A glutamate on one of the target's helices stands out at this site: in the starting complex, tryptophan, lysine and arginine side chains from the binder gather around it. The target is a bacterial HpcH/HpaI aldolase/citrate lyase domain-containing protein, and its partner is an 87-residue minibinder. All structures and effects on binding described here are computed, not measured.

Target sequence: MNAIEKRMVSILKELRENYGVTGVKVAMEAEGIRLDEMLRTKEVVLRAGVDLTVKIGGCEALTDLRIAKMIGVDTVLAPMIESKFALEKFLEMVESELLKEELEDANLLINIETVDGYEKFDQILAADNIKLLNGIVLGRTDLSSALKLGDVNSPKVLSIAKSIFLKAKQKNLQCLVGGGITPKSVSFLRELKGLIDGFETRKVVFGNYNQAEVHMEEGIIHALTFEYLWYEWKQQYYGRLVKEDVAKMKGLATIINPEL

Starting binder sequence: MWLENEELVEFFREALREPEDSPVGQAFRKFLRFQGVSEEELRALLRNAEDEQYRKRLRQYLRRFLRQFPGEGGEFRDRFLRRLARR

Predicted starting complex, target first:
């Protein structure tokens, strides 16, 4: 492990022990995480003693699920679930692809992060195979954008969150909230006490709300420090490749067109 | 590690019986604190382990305990597996 990876392990152990962190999340859709990055992240999370969540590309992203299975992730998160049908297709795909013991060991989550997902949430909860689902993550960023709200912490987003989590809790579902979590979100998160099991920054899952609330702002800052290290780590790797290519291009340009 | 459903429940019941002053007993209670779970809440999960969602949560706890406490958890796991093998 290199020095950045060792620092990442160190801060994750602190987050786990003192700030209610249970895992790290990576995304195959919007972030386009590469297989080598997932394998390196898996090593970091294993050494830190936390879980790995992979957000797959869609409700029927079978290739992403197979990669997650090969790596041995703890949690699979399906994005943008907007209907009973989409949830059922996700759960059917997982049930057909995983062995019985793999399915019983897997943690299956969905994002509710759109107006349609919110409005159809009663129908989503009525899915025939709902018992395979472990929980939900409310994503505030896309939801607030679609509602044309300037702030993910707005009272309207909070009202929607309370409505969703009350219903999810009645189904004994794990409830988390994410999307634009910063120290400015502390008031929002405290208003959800008793309704959520945790919250997440882009990279870090605070799955133990009761521990996380004690030093919530400090924990969020440390989670954002981990995220900063993650980008530094990525930049160190790919930044070198880009610099090498640029140097080769410059050398060739002088040969191809000496006037450049 | 895979445990059958009855073995999964038995694992946690034995962990709860570990003396509070033993290395394993201390590690397990520290682990429960990290999960935000009381011993009473864990016992409630164990009583209702026929429910699939509760079993999945217990399997998450098993995985996390062994991962977070590889020394004390590993010793306890090895003792537990030896007892099962004698049956």
């Amino acid at each position: 492990m290199n020095a950045i990876e060792k620092r990442m392990v160190s801060i994750l152990k602190e987050l786990r022990e003192n700030y209610g962190v249970t895992g790290v999340k990576v995304a195959m859709e919007a972030e386009g995480i590469r297989l080598d990055e997932m394998l390196r992240t898996k090593e970091v999370v294993l050494r830190a003693g936390v879980d790995l969540t992979v957000k797959i590309g869609g409700c029927e992203a079978l290739t992403d699920l197979r990669i997650a299975k090969m790596i041995g992730v703890d949690t699979v998160l399906a994005p943008m679930i907007e209907s009973k049908f989409a949830l059922e297709k996700f759960l059917e795909m997982v049930e057909s692809e995983l062995l019985k013991e793999e399915l019983e060991d897997a943690n299956l989550l969905i994002n509710i992060e759109t107006v349609d997902g919110y409005e159809k949430f009663d129908q989503i909860l009525a899915a025939d195979n709902i018992k395979l689902l472990n929980g939900i993550v409310l994503g505030r960023t896309d939801l607030s954008s679609a509602l044309k709200l300037g702030d993910v912490n707005s009272p309207k987003v909070l009202s929607i969150a309370k409505s969703i989590f009350l219903k999810a809790k009645q189904k004994n579902l794990q409830c988390l909230v994410g999307g634009g979590i910063t120290p400015k979100s502390v008031s929002f998160l405290r208003e959800l006490k008793g309704l959520i099991d945790g919250f997440e920054t882009r990279k870090v899952v605070f799955g133990n709300y009761n521990q996380a609330e004690v030093h919530m702002e400090e924990g969020i800052i440390h989670a954002l420090t981990f995220e900063y290290l993650w980008y530094e780590w990525k930049q160190q790797y790919y930044g070198r490749l880009v610099k090498e290519d640029v140097a080769k291009m410059k050398g060739l340009a002088t040969i191809i067109n000496p006037e450049l | 590690m895979w445990l059958e459903n009855e073995e999964l429940v038995e694992f946690f019941r034995e962990a709860l019986r570990e003396p509070e002053d033993s290395p394993v007993g201390q590690a397990f209670r520290k682990f429960l604190r990290f999960q935000g779970v009381s011993e009473e809440e864990l016992r409630a999960l164990l009583r209702n382990a026929e429910d699939e969602q509760y079993r999945k949560r217990l399997r998450q706890y098993l995985r996390r305990f062994l991962r977070q406490f590889p020394g004390e958890g590993g010793e306890f796991r090895d003792r537990f597996l030896r007892r099962l093998a004698r049956r």

That glutamate is target E104, and the site also includes the acidic D51, D74 and D105. The binder meets them mainly through helix 4, while its helix 2 reaches target E17 and N208. Each step makes one or more replacements in the best design so far and is compared with that design.

## Step 1: E52K/Q60R

Both positions lie on binder helix 4, where E52 grazes target K131 and L132, and Q60 rests against target N107. The pair is predicted to be severely damaging, and the variant has no reliable pose. Lysine might be repelled by K131, or arginine might fit poorly at 60, but the effects cannot be separated. The starting design stays.

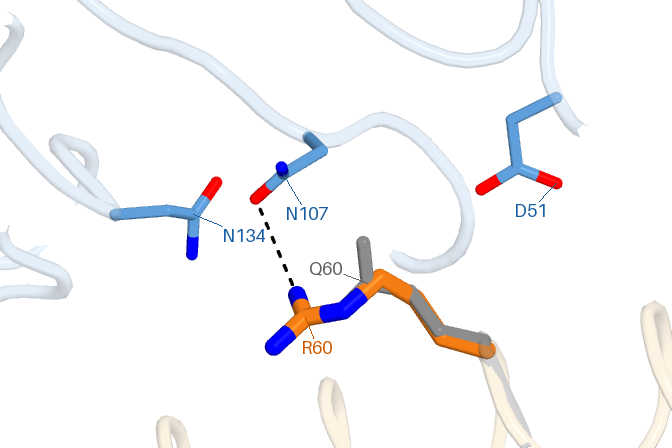
Q60R near target D51, N107 and N134, with the old side chain in gray, the new one in orange and target residues in blue. Throughout, dashed lines are the polar contacts of just the one model drawn; the text counts only contacts that most of the models share.

## Step 2: Q60M

Methionine replaces the binder glutamine beside target N107. The variant ranks about level and is not kept. M60 only brushes target D51, while binder R63 trades its salt bridge with target D105 for one with D51. The glutamine's contact with N107 therefore seems dispensable.

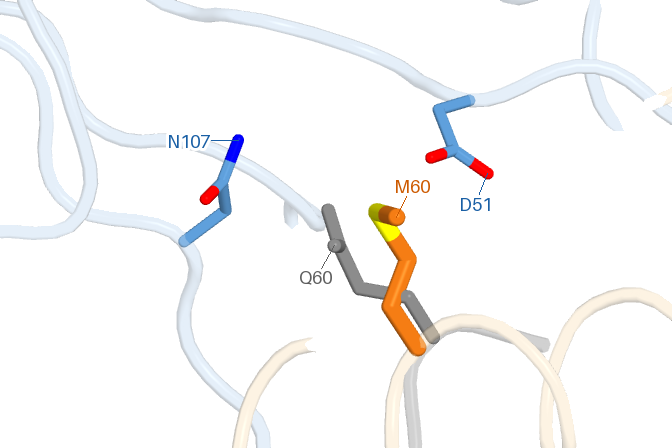
Q60M with target D51 and N107.

## Step 3: N5D/R59Q

Binder N5, on helix 1, lies at the edge of target E104, and R59, on helix 4, sits against that glutamate in a salt bridge. This variant scores far below the starting design and is dropped. Its pose is uncertain, but both replacements make the binder more negative near an acidic residue, which plausibly explains the loss.

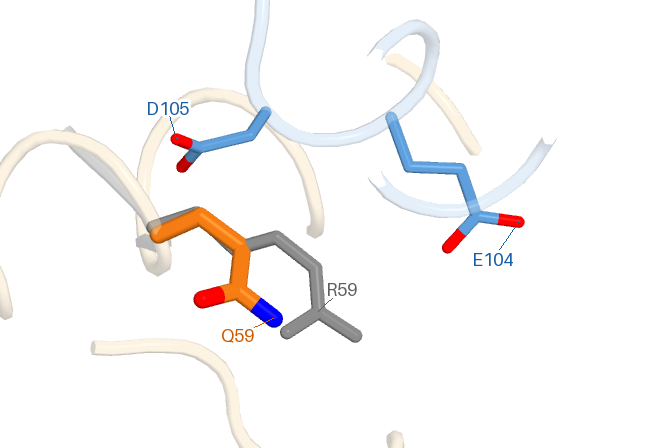
R59Q beside target E104 and D105, with the variant superimposed on the earlier design's pose.

## Step 4: Q53R/K56R

On helix 4, Q53 hydrogen-bonds to the backbone of target L133. Binder K56 does the same with target L103 and L132, and leans on E104. The replacements are predicted to be tolerated, without a gain, and are not carried forward. R53 adds a bond to the target backbone at K171, and R56 adds bonds to the A106 backbone and to N134. Elsewhere, binder R64 loses target T22 and binder R67 approaches the like charge of target K42, which may offset the additions.

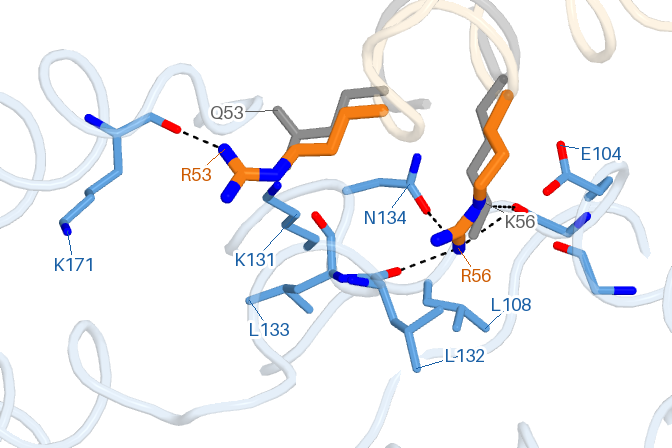
Q53R and K56R among target residues including L103, E104, A106, L132, L133, N134 and K171.

## Step 5: F34N/L62Q/R79S

F34, on binder helix 2, lies against target E17 and makes a backbone hydrogen bond to N208. Binder L62 (helix 4) and R79 (helix 5) have no lasting contact with the target. The predicted effect is neutral, so the starting design remains. N34 keeps the backbone bond and gives up the E17 packing, while binder K30 gains a salt bridge to E17. One interaction may be compensating for the other.

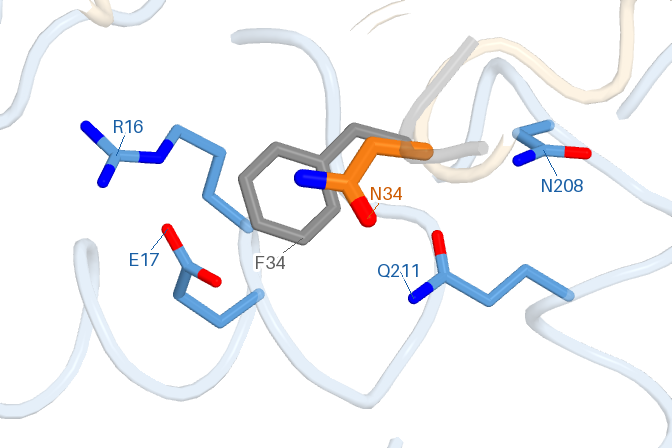
F34N with target R16, E17, N208 and Q211.

## Step 6: Y54I/Q60R

Y54, on helix 4, makes only glancing contact with target N172, and Q60 rests on target N107. The variant ranks lower and is set aside. No dependable pose is available to explain why. Both variants containing Q60R lose ground whereas Q60M is tolerated, hinting that another arginine beside binder R63 and R64 is unwelcome, although neither step isolates it.

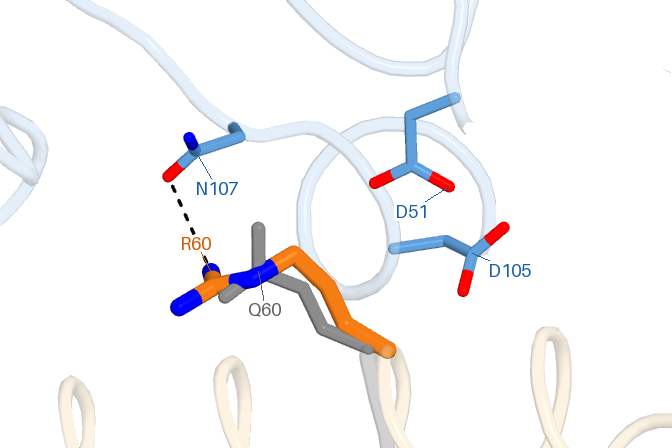
Q60R with target D51, D105 and N107.

## Step 7: R64I/R67H

Both helix 4 arginines form salt bridges with target D51. R64 also touches target T22, while R67 pairs with D74, lies along L46 and G49, and bonds to the V50 backbone. Replacing them is predicted to diminish binding sharply, and both arginines stay. The variant cannot be placed with confidence. Isoleucine is uncharged and histidine mostly so, which probably leaves the aspartates short of partners.

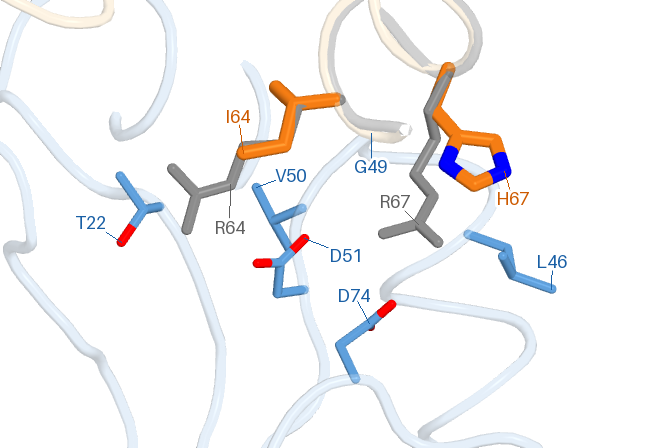
R64I and R67H overlaid on the earlier design's pose, with target T22, L46, G49, V50, D51 and D74.

## Step 8: R67W

Here the binder arginine spanning target D51 and D74 is replaced alone. The predicted effect is strongly negative, and the replacement is discarded. No reliable pose emerges. Tryptophan offers plenty of surface but is rigid and neutral, so this position appears to depend on a positive charge at the end of a flexible chain.

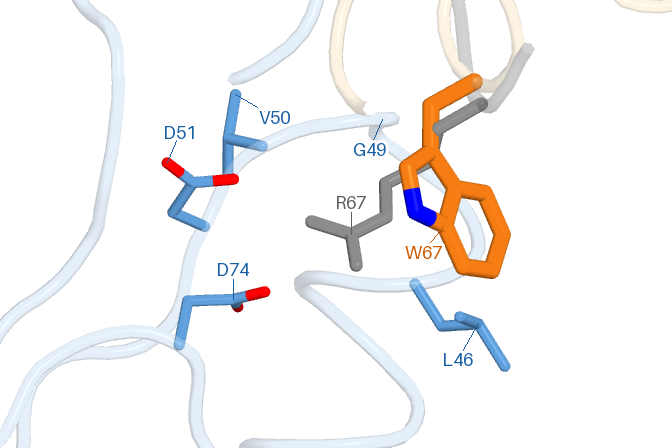
R67W with target L46, G49, V50, D51 and D74.

## Step 9: E52L

Leucine replaces the helix 4 glutamate that just reaches target K131 and L132. The variant ranks far higher and becomes the best design so far. L52 settles against target E104 and L132, and binder Q53 now packs against K131. A likely reason is that leucine covers nonpolar surface while removing a negative charge near E104. As the only replacement, it earns the credit.

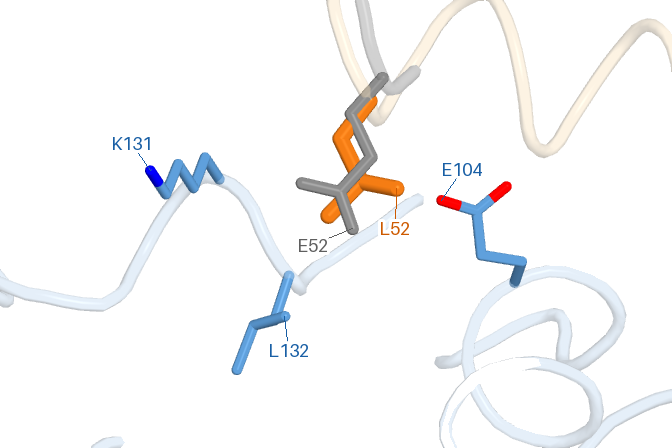
E52L with target E104, K131 and L132.

## Step 10: Q53R/K56Q

In the L52 design, binder Q53 touches target K131 and bonds to the L133 backbone. Binder K56 leans on target E104 and bonds to N134 and the backbones of L103, A106 and L132. The pair is predicted to be advantageous, and both replacements are carried forward.

R53 bonds to the target backbone at I130, K131, L133 and K171, while Q56 retains the contacts with L103, E104 and N134. Arginine's long side chain and multiple donors suit exposed backbone carbonyls, which may contribute. Still, Q53R brings no gain in step 4, with a different partner and background, so the credit belongs to the pair.

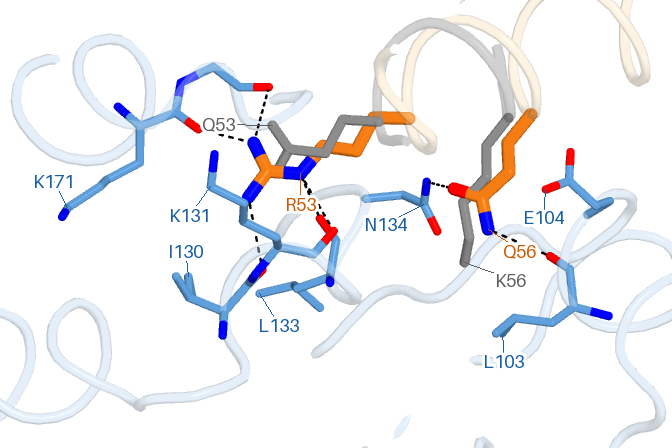
Q53R and K56Q among target residues including L103, E104, I130, K131, L133, N134 and K171.

## Step 11: F31M/F34N/Q35S

On binder helix 2, F31 has no persistent target contact, F34 meets target E17 and N208, and Q35 skims target T22 and N208. Together the replacements are predicted to boost binding, and all three join the best design so far. N34 lies against target R16 and hydrogen-bonds to E17, while M31 and S35 engage the target no more than their predecessors. A small amide may suit this charged patch, but F34N is also part of the neutral step 5, so its own share is unclear.

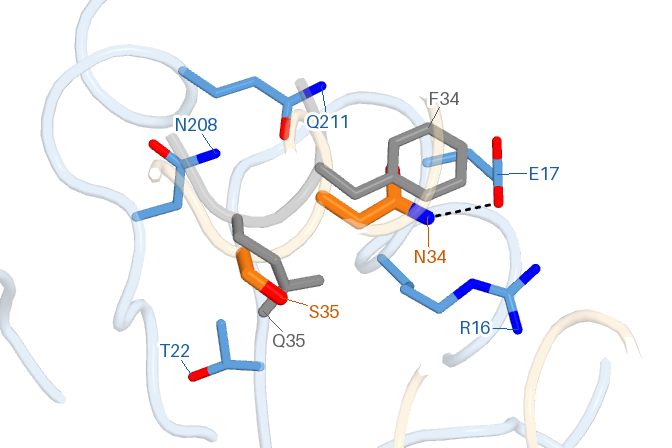
F34N and Q35S with target R16, E17, T22, N208 and Q211.

## Step 12: Q56R

Binder Q56 rests on target E104 and bonds to N134 and the L103 backbone. With arginine here the design scores about the same, so glutamine stays. R56 adds bonds to the target backbone at A106 and L132 and packs against N107 and L108, while binder L52 loses target L103. A longer set of contacts need not improve the prediction, perhaps because ordering and desolvating an arginine has a cost.

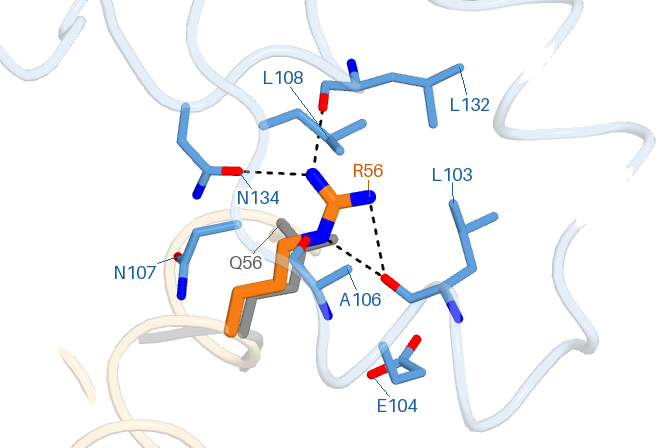
Q56R with target L103, E104, A106, N107, L108, L132 and N134.

## Step 13: S35T

S35, on helix 2, sits at the fringe of target T22 and N208. Threonine is predicted to be tolerated, with no advantage, and is not adopted. T35 only grazes target G207 and N208, and binder N34 gains a backbone bond to N208. The added methyl group seems too peripheral to matter.

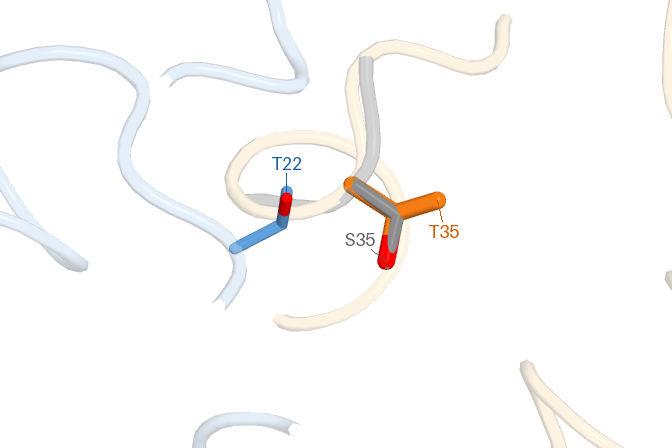
S35T with target T22.

## Step 14: N34Y/R53L

Binder N34 contacts target R16 and E17, while binder R53 now lies against target K131 and bonds to the K171 backbone. The variant ranks far lower and is abandoned. Its placement is unresolved. Leucine's side chain cannot donate a hydrogen bond, and tyrosine may crowd its surroundings, although phenylalanine fits at 34 in earlier designs. Either replacement, or both, could be responsible.

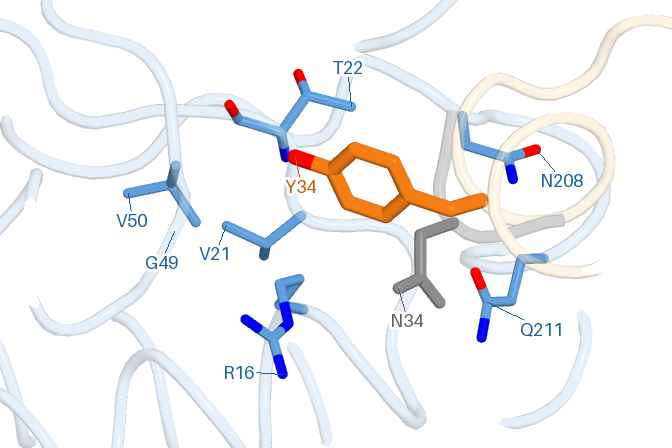
N34Y with target R16, V21, T22, G49, V50, N208 and Q211.

## Step 15: R59V

Valine replaces the helix 4 arginine that packs against target E104 and pairs with its charge. The change is predicted to be highly damaging, so R59 is retained. V59 touches target D105 instead, and binder R55 picks up packing against E104. The lost salt bridge is the likely cause, consistent with step 3, and valine's low helix propensity may add to the cost.

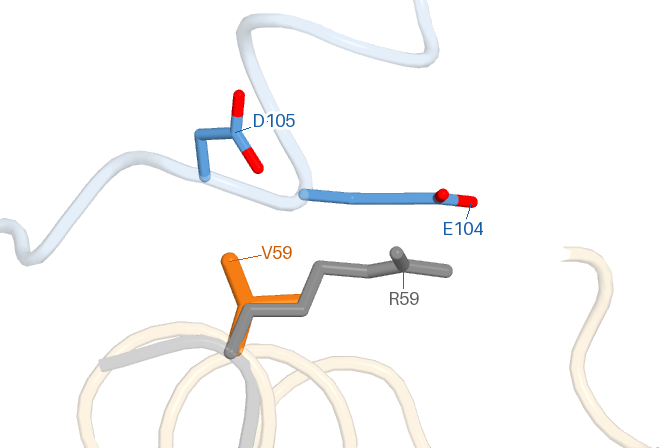
R59V with target E104 and D105.

## Step 16: K30T/R55Q/R63E

Each of these binder residues pairs with target acids: K30 on helix 2 with E17, R55 on helix 4 with E104, and R63 on the same helix with D74 and D105. R63 also bonds to the D105 backbone. The variant scores far below the best design so far and is rejected. It has no trustworthy pose. Removing these positive charges and placing a glutamate beside aspartates probably turns attraction into repulsion, though no single replacement can be blamed.

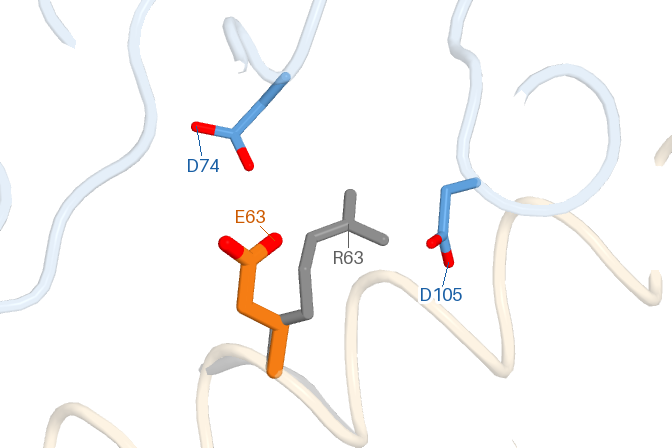
R63E near target D74 and D105, with the variant superimposed on the earlier design's pose.

## The final design and what the target wants

The overall best is the design from step 11, carrying F31M/F34N/Q35S/E52L/Q53R/K56Q. It ranks far above the start, and its interface is predicted with confidence.

Final binder sequence: MWLENEELVEFFREALREPEDSPVGQAFRKMLRNSGVSEEELRALLRNAEDLRYRQRLRQYLRRFLRQFPGEGGEFRDRFLRRLARR

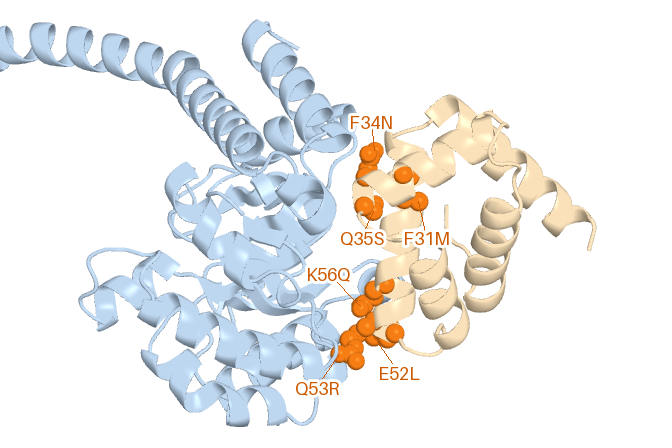
The whole final complex, with the target in pale blue, the binder in pale orange and side chains that differ from the start as orange spheres.

The predictions favor a binder whose helix 4 presents arginines to the target's acids: R55 and R59 to E104, R63 to D74 and D105, R64 to D51, and R67 to D51 and D74. Single replacements support R59 and R67 directly, while the others are tested only in combination. The clearest gain comes from a nonpolar leucine at binder position 52, which ends up against target L103 and E104.

Around this core, the predictions favor hydrogen-bond donors on the binder: arginine at 53, and either glutamine or arginine at 56, both reaching the target backbone. On helix 2 they favor asparagine at 34, facing target R16 and E17, together with methionine at 31 and serine or threonine at 35. Position 60 tolerates glutamine or methionine. They argue against neutralizing or reversing the binder's interface arginines, against keeping glutamate at 52 and, less certainly, against adding an arginine at 60.